Changing an antibody Fv against a Halobellus IclR-ED domain

The target is the IclR-ED domain-containing protein from Halobellus sp. Atlit-38R: MHCTAVGKAMLAHMREDHVEKVIDEEGMPQKTQNTITDRETLYEELAEIRETDIAIDREEFGEGLRCIATPIVKSNSTVLGSISVSAPTTRMKNNEFEEETKESLREAANVVELNIRNY

The starting Fv, with heavy and light chains each numbered sequentially: VH: QVQLQQPGAELVKPGASVKLSCKASGYNIQHSYMNWVKQRPGQGLEWIGNIFGIFNKIHYNEKFKNKATLTVDTSSSTAYMQLSSLTSDDSAVYYCANKKRSIFYWGQGTLVTVSA VL: DIVMTQAAPSVPVTPGESVSISCRSSKSLEVGEGNYNLYWFLQRPGQSPQLLIYRGSIRFSGVPDRFSGSGSGTAFTLRISRVEAEDVGVYYCLQGYDYPKTFGAGTKLELK

The predicted pose of the binder on its target:
């Protein structure tokens, strides 16, 4: 969970004691040179994700790949899951593509969240 | 530019408390760890603890658990360390050091003098 | 607690010479292959510490390339080639692997 956009998006909305349990059970194995491998750096990133609702995996799980994710959150702030887009790094380094993807993900998450509330 | 400002000196009496400040500019203090470090005159560096303000996550070196109290005031971008029940052993320079990712940025230190 | 040992309290050096400063940890600091949660700092006389090396071997921005960090597991070395007068001060290693974070006792670099 510590090295994927989906995982980080989910962790950012979990209680601290649950995040600690995930870290204790799974560890933080290094997959690439970019993988977050320490608690302090992870909590810094999770704090930024909570403010932006965007998690990014910049070659942390696999070299040559980037992923952007946003959490799906119930009205009571319970995280249910996340939605994401993965692409080769060369495509993602285009700032215009990255910003359009973030906006599309936020719009999609909002639609899903509204539909959940109506049920 | 990350900058940490600390008062230069504090003169305090034995048995009193002092609250040391570390004011941050150029970044979001809530999203990083503020570390505190003690250095007695002519001695090495000793880690006291750290605080991550947004999660209110605090870690103390056991040696300082009953001596130091760490807090953050996000509205003023200021970290604090209160030292209680001061003795001559507490006379030292106290640094704040902000860690973001793997990079440490240090304050100039506050010289605390506990005069008998 | 992880004990950090800098066996040499001081190292005399002539300007232009190269020097190595050793740091040993009581526990492996490895967080991934070739990646260690180890820092090197320089504290010049009358100044705050400043970061030189992080992750065991990565030079912080603006640090001259005559500074290099190496080592593995529990044994780490800071090498300074072509020492200059401005390199005088106390060098500390720090582990950030476990709480509490712990410093070595320091190694003072002195000009002859």
């Amino acid at each position: 969970m510590h090295c994927t956009a989906v995982g980080k998006a989910m962790l950012a909305h979990m209680r601290e004691d649950h995040v600690e349990k995930v870290i204790d059970e799974e560890g933080m194995p290094q997959k690439t040179q970019n993988t977050i491998t320490d608690r302090e750096t992870l909590y810094e990133e999770l704090a930024e994700i909570r403010e932006t609702d965007i998690a990014i995996d910049r070659e942390e799980f696999g070299e040559g790949l980037r992923c952007i994710a946003t959490p799906i959150v119930k009205s009571n702030s319970t995280v249910l899951g996340s939605i994401s887009v993965s692409a080769p790094t060369t495509r993602m380094k285009n700032n215009e593509f990255e910003e359009e993807t973030k906006e599309s993900l936020r719009e999609a998450a909002n639609v899903v969240e509204l539909n959940i509330r109506n049920y | 530019q990350v900058q940490l400002q600390q008062p230069g000196a504090e003169l305090v009496k034995p048995g009193a408390s002092v609250k040391l400040s570390c004011k941050a500019s150029g970044y979001n203090i809530q999203h990083s760890y503020m570390n505190w470090v003690k250095q007695r005159p002519g001695q090495g560096l000793e880690w006291i603890g750290n605080i991550f303000g947004i999660f209110n996550k605090i870690h103390y070196n056991e040696k300082f658990k009953n001596k130091a109290t760490l807090t953050v005031d996000t509205s003023s971008s200021t970290a604090y360390m209160q030292l209680s029940s001061l003795t001559s052993d507490d006379s030292a320079v106290y640094y704040c050091a902000n860690k973001k990712r793997s990079i440490f940025y240090w304050g100039q230190g506050t010289l605390v003098t506990v005069s008998a | 607690d992880i004990v950090m040992t800098q066996a040499a309290p001081s190292v005399p050096v002539t300007p232009g010479e190269s020097v190595s400063i050793s740091c040993r940890s009581s526990k492996s600091l490895e967080v991934g292959e070739g990646n260690y949660n180890l820092y090197w700092f320089l504290q010049r006389p009358g100044q705050s510490p400043q970061l030189l090396i992080y992750r065991g071997s990565i030079r912080f921005s603006g640090v001259p390339d005559r500074f290099s960090g190496s080592g593995s597991g529990t044994a780490f070395t800071l090498r300074i080639s072509r020492v200059e007068a401005e390199d005088v001060g106390v060098y500390y290693c720090l582990q950030g692997y476990d709480y509490p974070k712990t410093f070595g006792a320091g190694t003072k670099l002195e000009l002859k």

All structures and binding effects here are computed predictions, and none has been measured.

1. Here is the binder carrying heavy F52Y, which is predicted to underperform the running best, the starting design. Heavy Phe52 in CDR-H2 rests against the target's helical Tyr43, Glu44 and Ala47. With tyrosine there is no reliable binding pose. The only addition is a hydroxyl, so this spot may lack room or a partner for a polar tip.

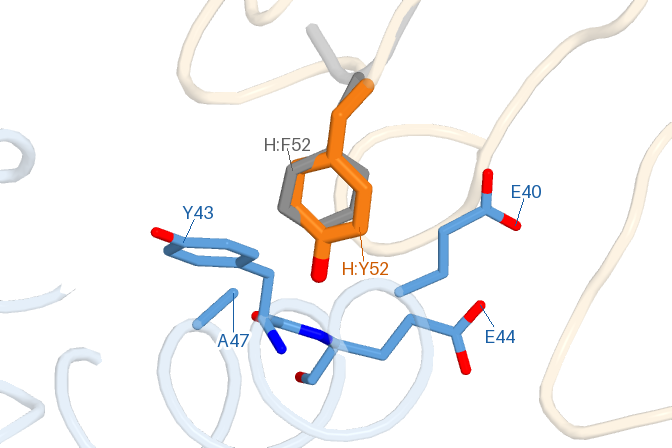
Heavy F52Y laid onto the earlier pose near target Glu40, Tyr43, Glu44 and Ala47, with the old side chain gray, the new one orange and target residues blue. Throughout, dashed lines are the polar contacts of just the one model drawn; a bond that most other predictions lack is treated as absent in the text.

2. The variant with heavy Y33L and light Y99K seems to have lower predicted affinity than the running best. Heavy Tyr33 in CDR-H1 lies against target Glu40 and Glu44, and light Tyr99 in CDR-L3 hydrogen-bonds to that same Glu40. The variant finds no dependable placement. Losing either ring could be responsible, even though lysine looks like a natural partner for glutamate.

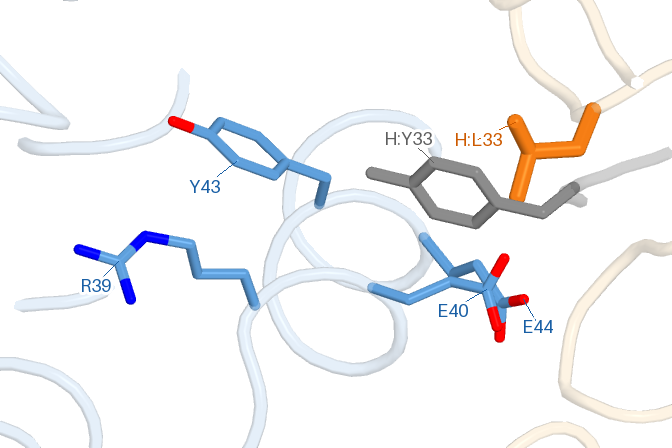
Heavy Y33L with target Arg39, Glu40, Tyr43 and Glu44.

3. For heavy F55W, K99V and R101N with light K101E, the computed verdict is detrimental. Heavy Phe55 only grazes target Ala47 and Arg50, but the others form salt bridges: heavy Lys99 to target Asp38 and Glu40, heavy Arg101 to target Glu45, and light Lys101 to target Glu40. No convincing pose remains. Stripping positive charge and adding a glutamate probably suits this acidic surface poorly, though no single change can be blamed.

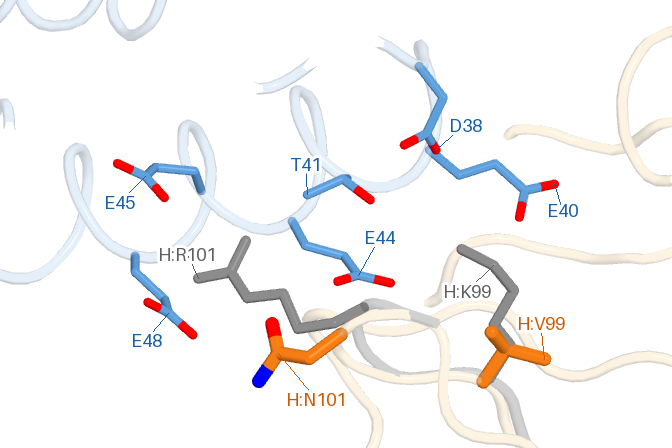
Heavy R101N and K99V laid onto the earlier pose near target Asp38, Glu40, Thr41, Glu44, Glu45 and Glu48.

4. The binder with heavy N28Y is a weaker predicted hit than the running best. Heavy Asn28 in CDR-H1 just brushes target Glu51, yet the tyrosine version cannot be placed with confidence. So faint a contact does not explain the result.

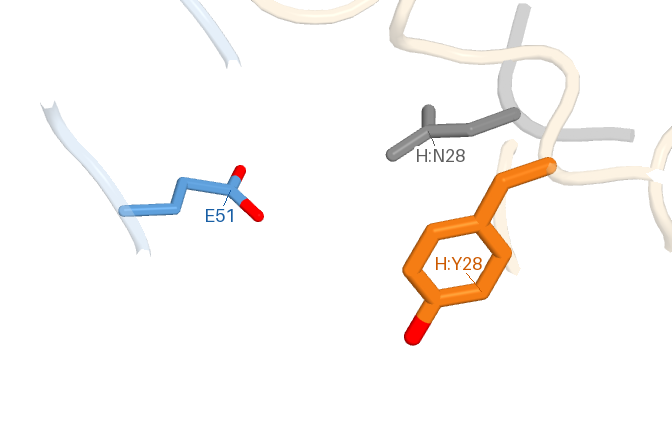
Heavy N28Y beside target Glu51.

5. The form with heavy F52Y, F55M and K100H plus light N35Q is expected to grip the target less tightly. Heavy Lys100 in CDR-H3 has a salt bridge to target Glu48 that a mostly neutral histidine would struggle to keep. Heavy Phe55 makes only glancing contact, as does light Asn35 near target Gln30 and Thr37. The pose becomes uncertain, but heavy F52Y does that alone, so we learn little about the rest.

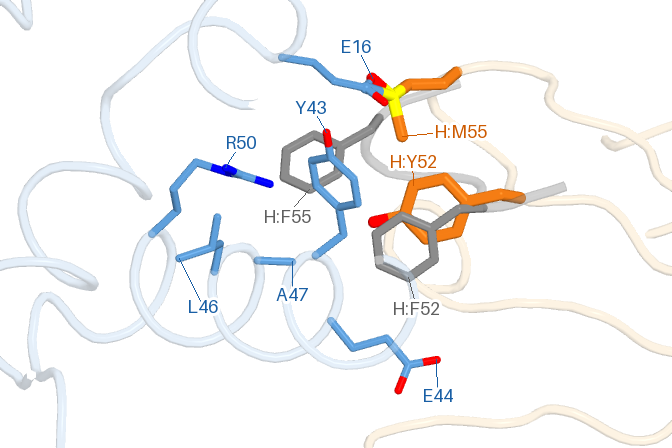
Heavy F52Y and F55M with target Glu16, Tyr43, Glu44, Leu46, Ala47 and Arg50.

6. Next is the binder carrying heavy H31T and Y33R, which falls behind the running best in predicted binding. Heavy His31 in CDR-H1 sits against target Ala47 and Glu51 and hydrogen-bonds to the latter. Threonine may be too short for that job, while arginine replaces the flat ring of heavy Tyr33 with a flexible chain. No trustworthy pose emerges, so extra positive charge is apparently not enough.

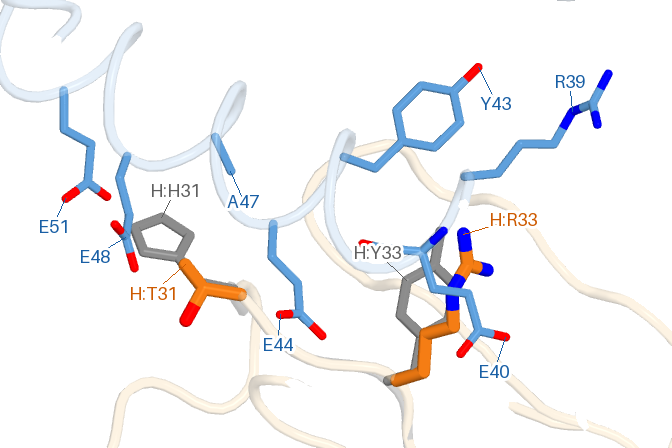
Heavy H31T and Y33R laid onto the earlier pose near target Glu40, Tyr43, Glu44, Ala47 and Glu51.

7. The heavy R101P variant's computed affinity appears lower than that of the running best. Heavy Arg101 in CDR-H3 leans on target Thr41, forms a salt bridge with Glu45 and makes a backbone hydrogen bond with Glu44. Proline has no charge or backbone NH and restricts the loop's shape, any of which could explain why this variant has no settled pose.

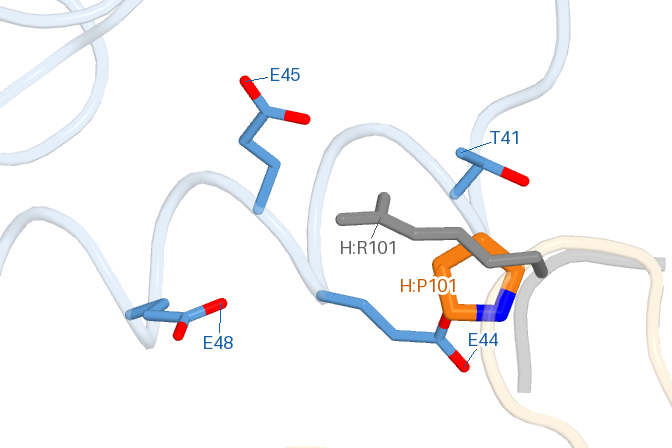
Heavy R101P with target Thr41, Glu44, Glu45 and Glu48.

8. For heavy S32G with light Y99N, the predicted effect is detrimental. Heavy Ser32 hardly meets target Glu44, whereas light Tyr99 hydrogen-bonds to target Glu40. The variant's placement is unreliable. Asparagine may not reach as far as tyrosine, or glycine may loosen CDR-H1; the pair cannot separate these ideas.

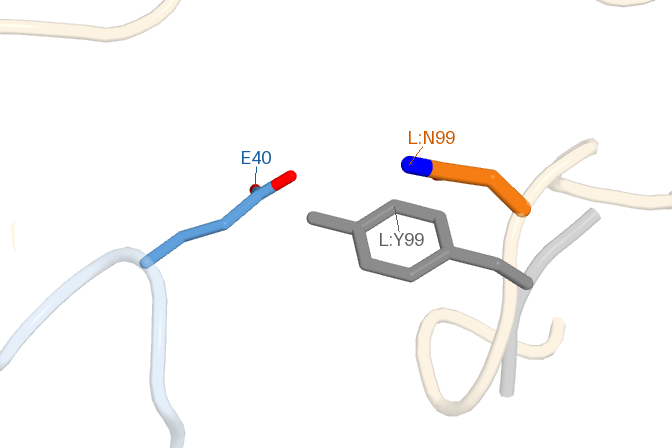
Light Y99N beside target Glu40.

9. The binder with heavy K99R is a stronger predicted hit and becomes the running best. Lysine at this CDR-H3 position pairs with target Asp38 and Glu40. Arginine keeps those salt bridges, adds one to Glu44, packs against Glu40 and hydrogen-bonds to Thr41. Its broad guanidinium group can donate hydrogen bonds in several directions, which likely suits these clustered carboxylates. Heavy Phe55 also picks up contact with target Leu46.

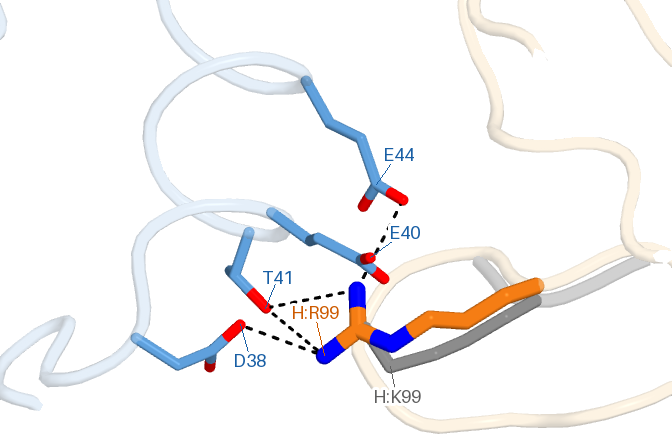
Heavy K99R with target Asp38, Glu40, Thr41 and Glu44.

10. The form with heavy Q30E and S102M plus light R55V and Y99L is modelled to hold the target less tightly. Heavy Gln30 and light Arg55 lose marginal contacts with target Glu51 and Gln33, respectively, and heavy position 102 still only skims target Thr41. Light Leu99 gives up the tyrosine's hydrogen bond and packing with target Glu40, and heavy Tyr33 slips off target Glu44. Those losses are plausible causes, as is the more negative net charge.

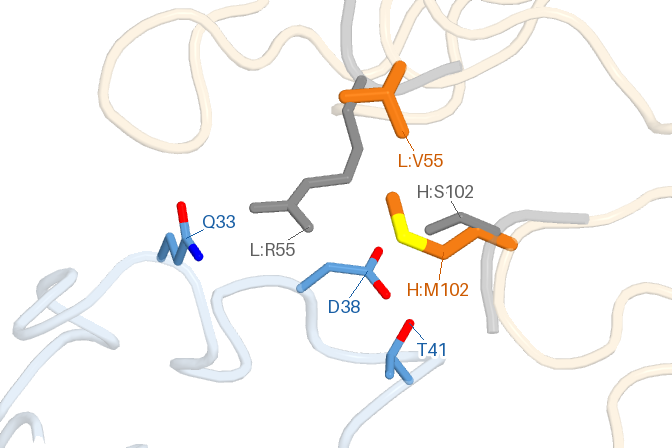
Heavy S102M and light R55V with target Gln33, Asp38 and Thr41.

11. Here the binder carries heavy K57L and roughly matches the running best in predicted binding. Leucine preserves this CDR-H2 residue's packing against target Glu16 and Tyr43 but drops the salt bridge to Glu16. Heavy Tyr33's contact with target Glu44 and heavy Lys100's bridge to target Glu48 also go, suggesting that some modelled contacts contribute little. Heavy Lys57 stays.

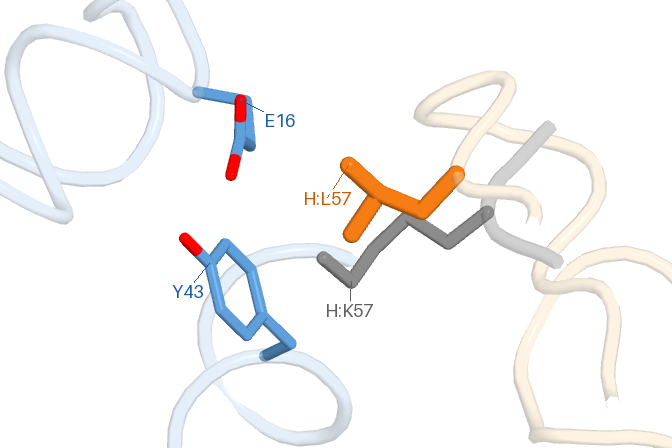
Heavy K57L with target Glu16 and Tyr43.

12. With heavy Q30L, Y33F and I54M plus light E33P, predicted affinity comes out higher than that of the running best. Heavy Phe33 keeps the ring against target Glu40 and Glu44 and adds Tyr43. Heavy Met54 covers target Ala47 as isoleucine did, and heavy Leu30 has no lasting contact. In CDR-L1, light Pro33 settles against target Gln30, where glutamate made only a passing touch.

Elsewhere, heavy Lys57 bridges to target Glu20, heavy Lys100 meets target Glu44 and light Asn35 hydrogen-bonds to target Thr37, while heavy Phe55 leaves target Leu46 and Ala47. Better ring packing and the removal of a negative charge may both help, but neither is isolated. All four changes carry forward.

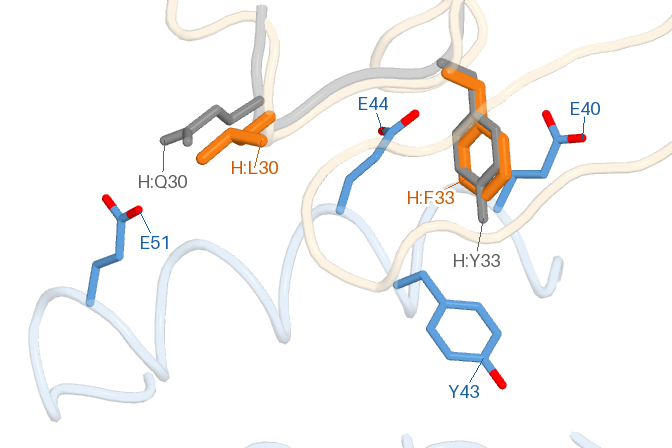
Heavy Y33F and Q30L with target Glu40, Tyr43, Glu44 and Glu51.

13. For light Y97H, the computed verdict is inconsequential. Neither tyrosine nor histidine at this CDR-L3 position keeps in contact with the target, which probably explains the indifference. The running best retains tyrosine.

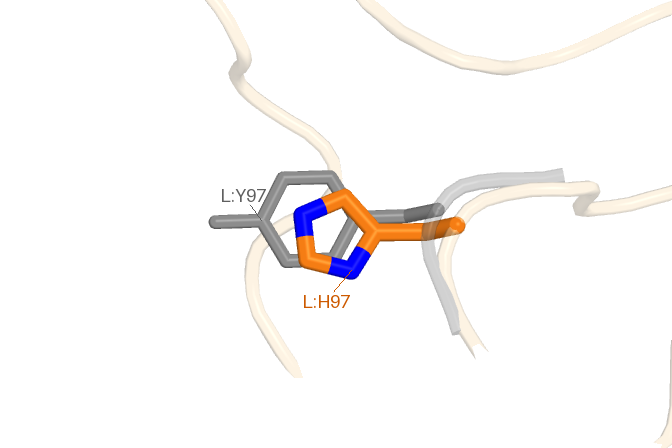
Light Y97H, with no target residue close enough to draw.

14. The binder with heavy G53P is a comparable predicted hit to the running best. Neither residue makes sustained contact with the target. Nearby heavy Phe55 regains target Leu46 and Ala47, perhaps because proline adjusts CDR-H2, but with no clear benefit. Glycine stays.

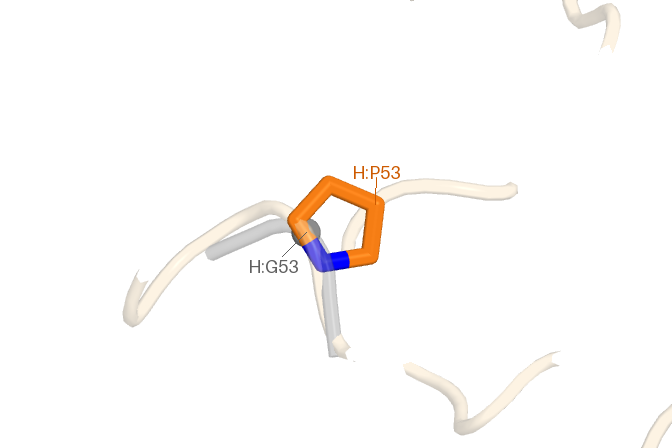
Heavy G53P, with no target residue close enough to draw.

15. The form with heavy F52L, M54G, F55E and R99H is expected to grip the target more loosely. Heavy Leu52 keeps only target Glu44 from the ring's contacts, and heavy Gly54 leaves target Ala47. Heavy Glu55 trades packing on target Tyr43 for Ala47 and a salt bridge to Arg50. Heavy His99 touches target Glu40, Thr41 and Glu44, hydrogen-bonding to the last, but has none of arginine's salt bridges.

Other contacts shift both ways: heavy Ser102 gains a hydrogen bond to target Asp38, for example, while light Pro33 loses target Gln30. I suspect the missing arginine most, though the changes are confounded. The running best stands.

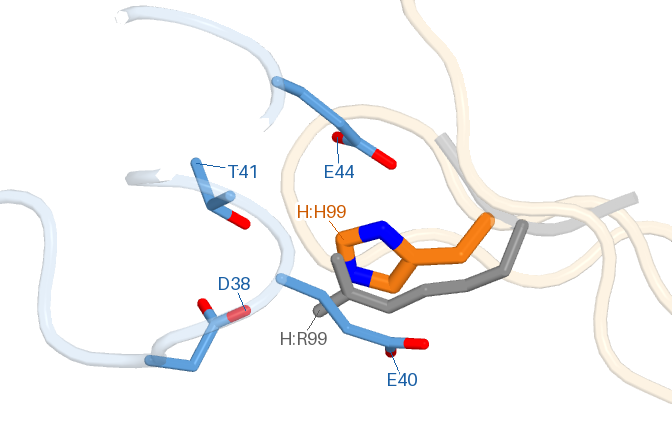
Heavy R99H with target Asp38, Glu40, Thr41 and Glu44.

16. Finally, the binder carrying heavy F52L and light V31L is predicted to outperform the running best, and both changes are kept. Heavy Leu52 touches only target Tyr43, giving up Glu44 and Ala47. Heavy Phe55 moves from target Tyr43 to Leu46 and Ala47, heavy Phe33 gains a backbone hydrogen bond with target Glu44, and heavy Lys57 loses its bridge to target Glu20. In CDR-L1, light Leu31 rests on target Asp38, where valine met Thr37.

The smaller residue at heavy 52 may let its neighbours fit better. However, it also appears in variant 15, so it guarantees nothing, and the light-chain change could account for the gain.

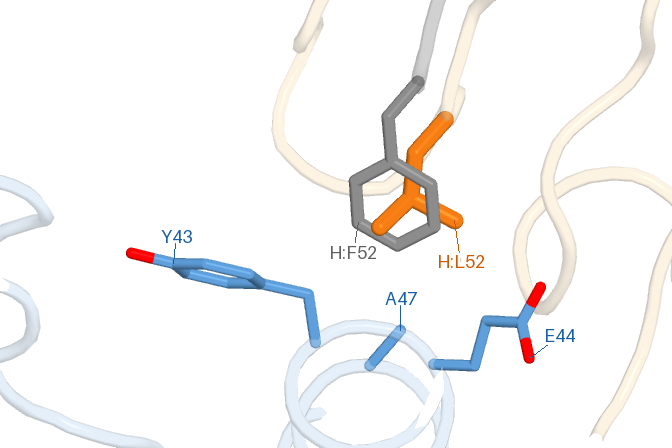
Heavy F52L with target Tyr43, Glu44 and Ala47.

Variant 16 is the overall best, combining heavy Q30L, Y33F, F52L, I54M and K99R with light V31L and E33P. It is predicted to bind far better than the start, with moderate confidence in the modelled interface.

Its sequence is: VH: QVQLQQPGAELVKPGASVKLSCKASGYNILHSFMNWVKQRPGQGLEWIGNILGMFNKIHYNEKFKNKATLTVDTSSSTAYMQLSSLTSDDSAVYYCANRKRSIFYWGQGTLVTVSA VL: DIVMTQAAPSVPVTPGESVSISCRSSKSLELGPGNYNLYWFLQRPGQSPQLLIYRGSIRFSGVPDRFSGSGSGTAFTLRISRVEAEDVGVYYCLQGYDYPKTFGAGTKLELK

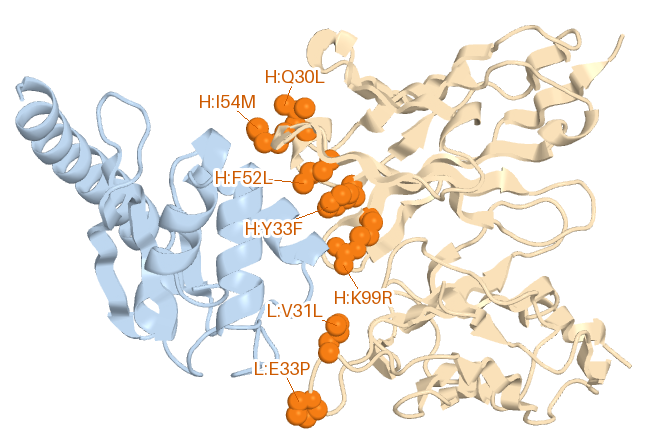
The whole final complex, with the target pale blue, the binder pale orange and side chains that differ from the start as orange spheres.

The predictions favor positive charge aimed at the target's acidic stretch from Asp38 to Glu48. Arginine at heavy 99 is the one improvement shown in isolation. Heavy Arg101 pairs with target Glu45 and heavy Lys100 with target Glu48, while target Glu40 also takes a salt bridge from light Lys101 and hydrogen bonds from light Tyr99 and heavy Asn50.

Beside those charges, the models favor an aromatic ring at heavy 33 and nonpolar side chains at heavy 52, 54 and 55, covering target Tyr43, Leu46 and Ala47. At the edges, heavy Asn28 and His31 offer hydrogen bonds to target Glu51, and light Leu31, Pro33 and Asn35 meet the target's loop residues Asp38, Gln30 and Thr37. The charge at heavy 57 looks dispensable.

The predictions argue against tyrosine at heavy 28 or 52 and proline at heavy 101. Removing CDR-H3's positive charges, losing the ring at heavy 33 or replacing light Tyr99 also looks unfavorable, although that evidence comes mostly from combined changes.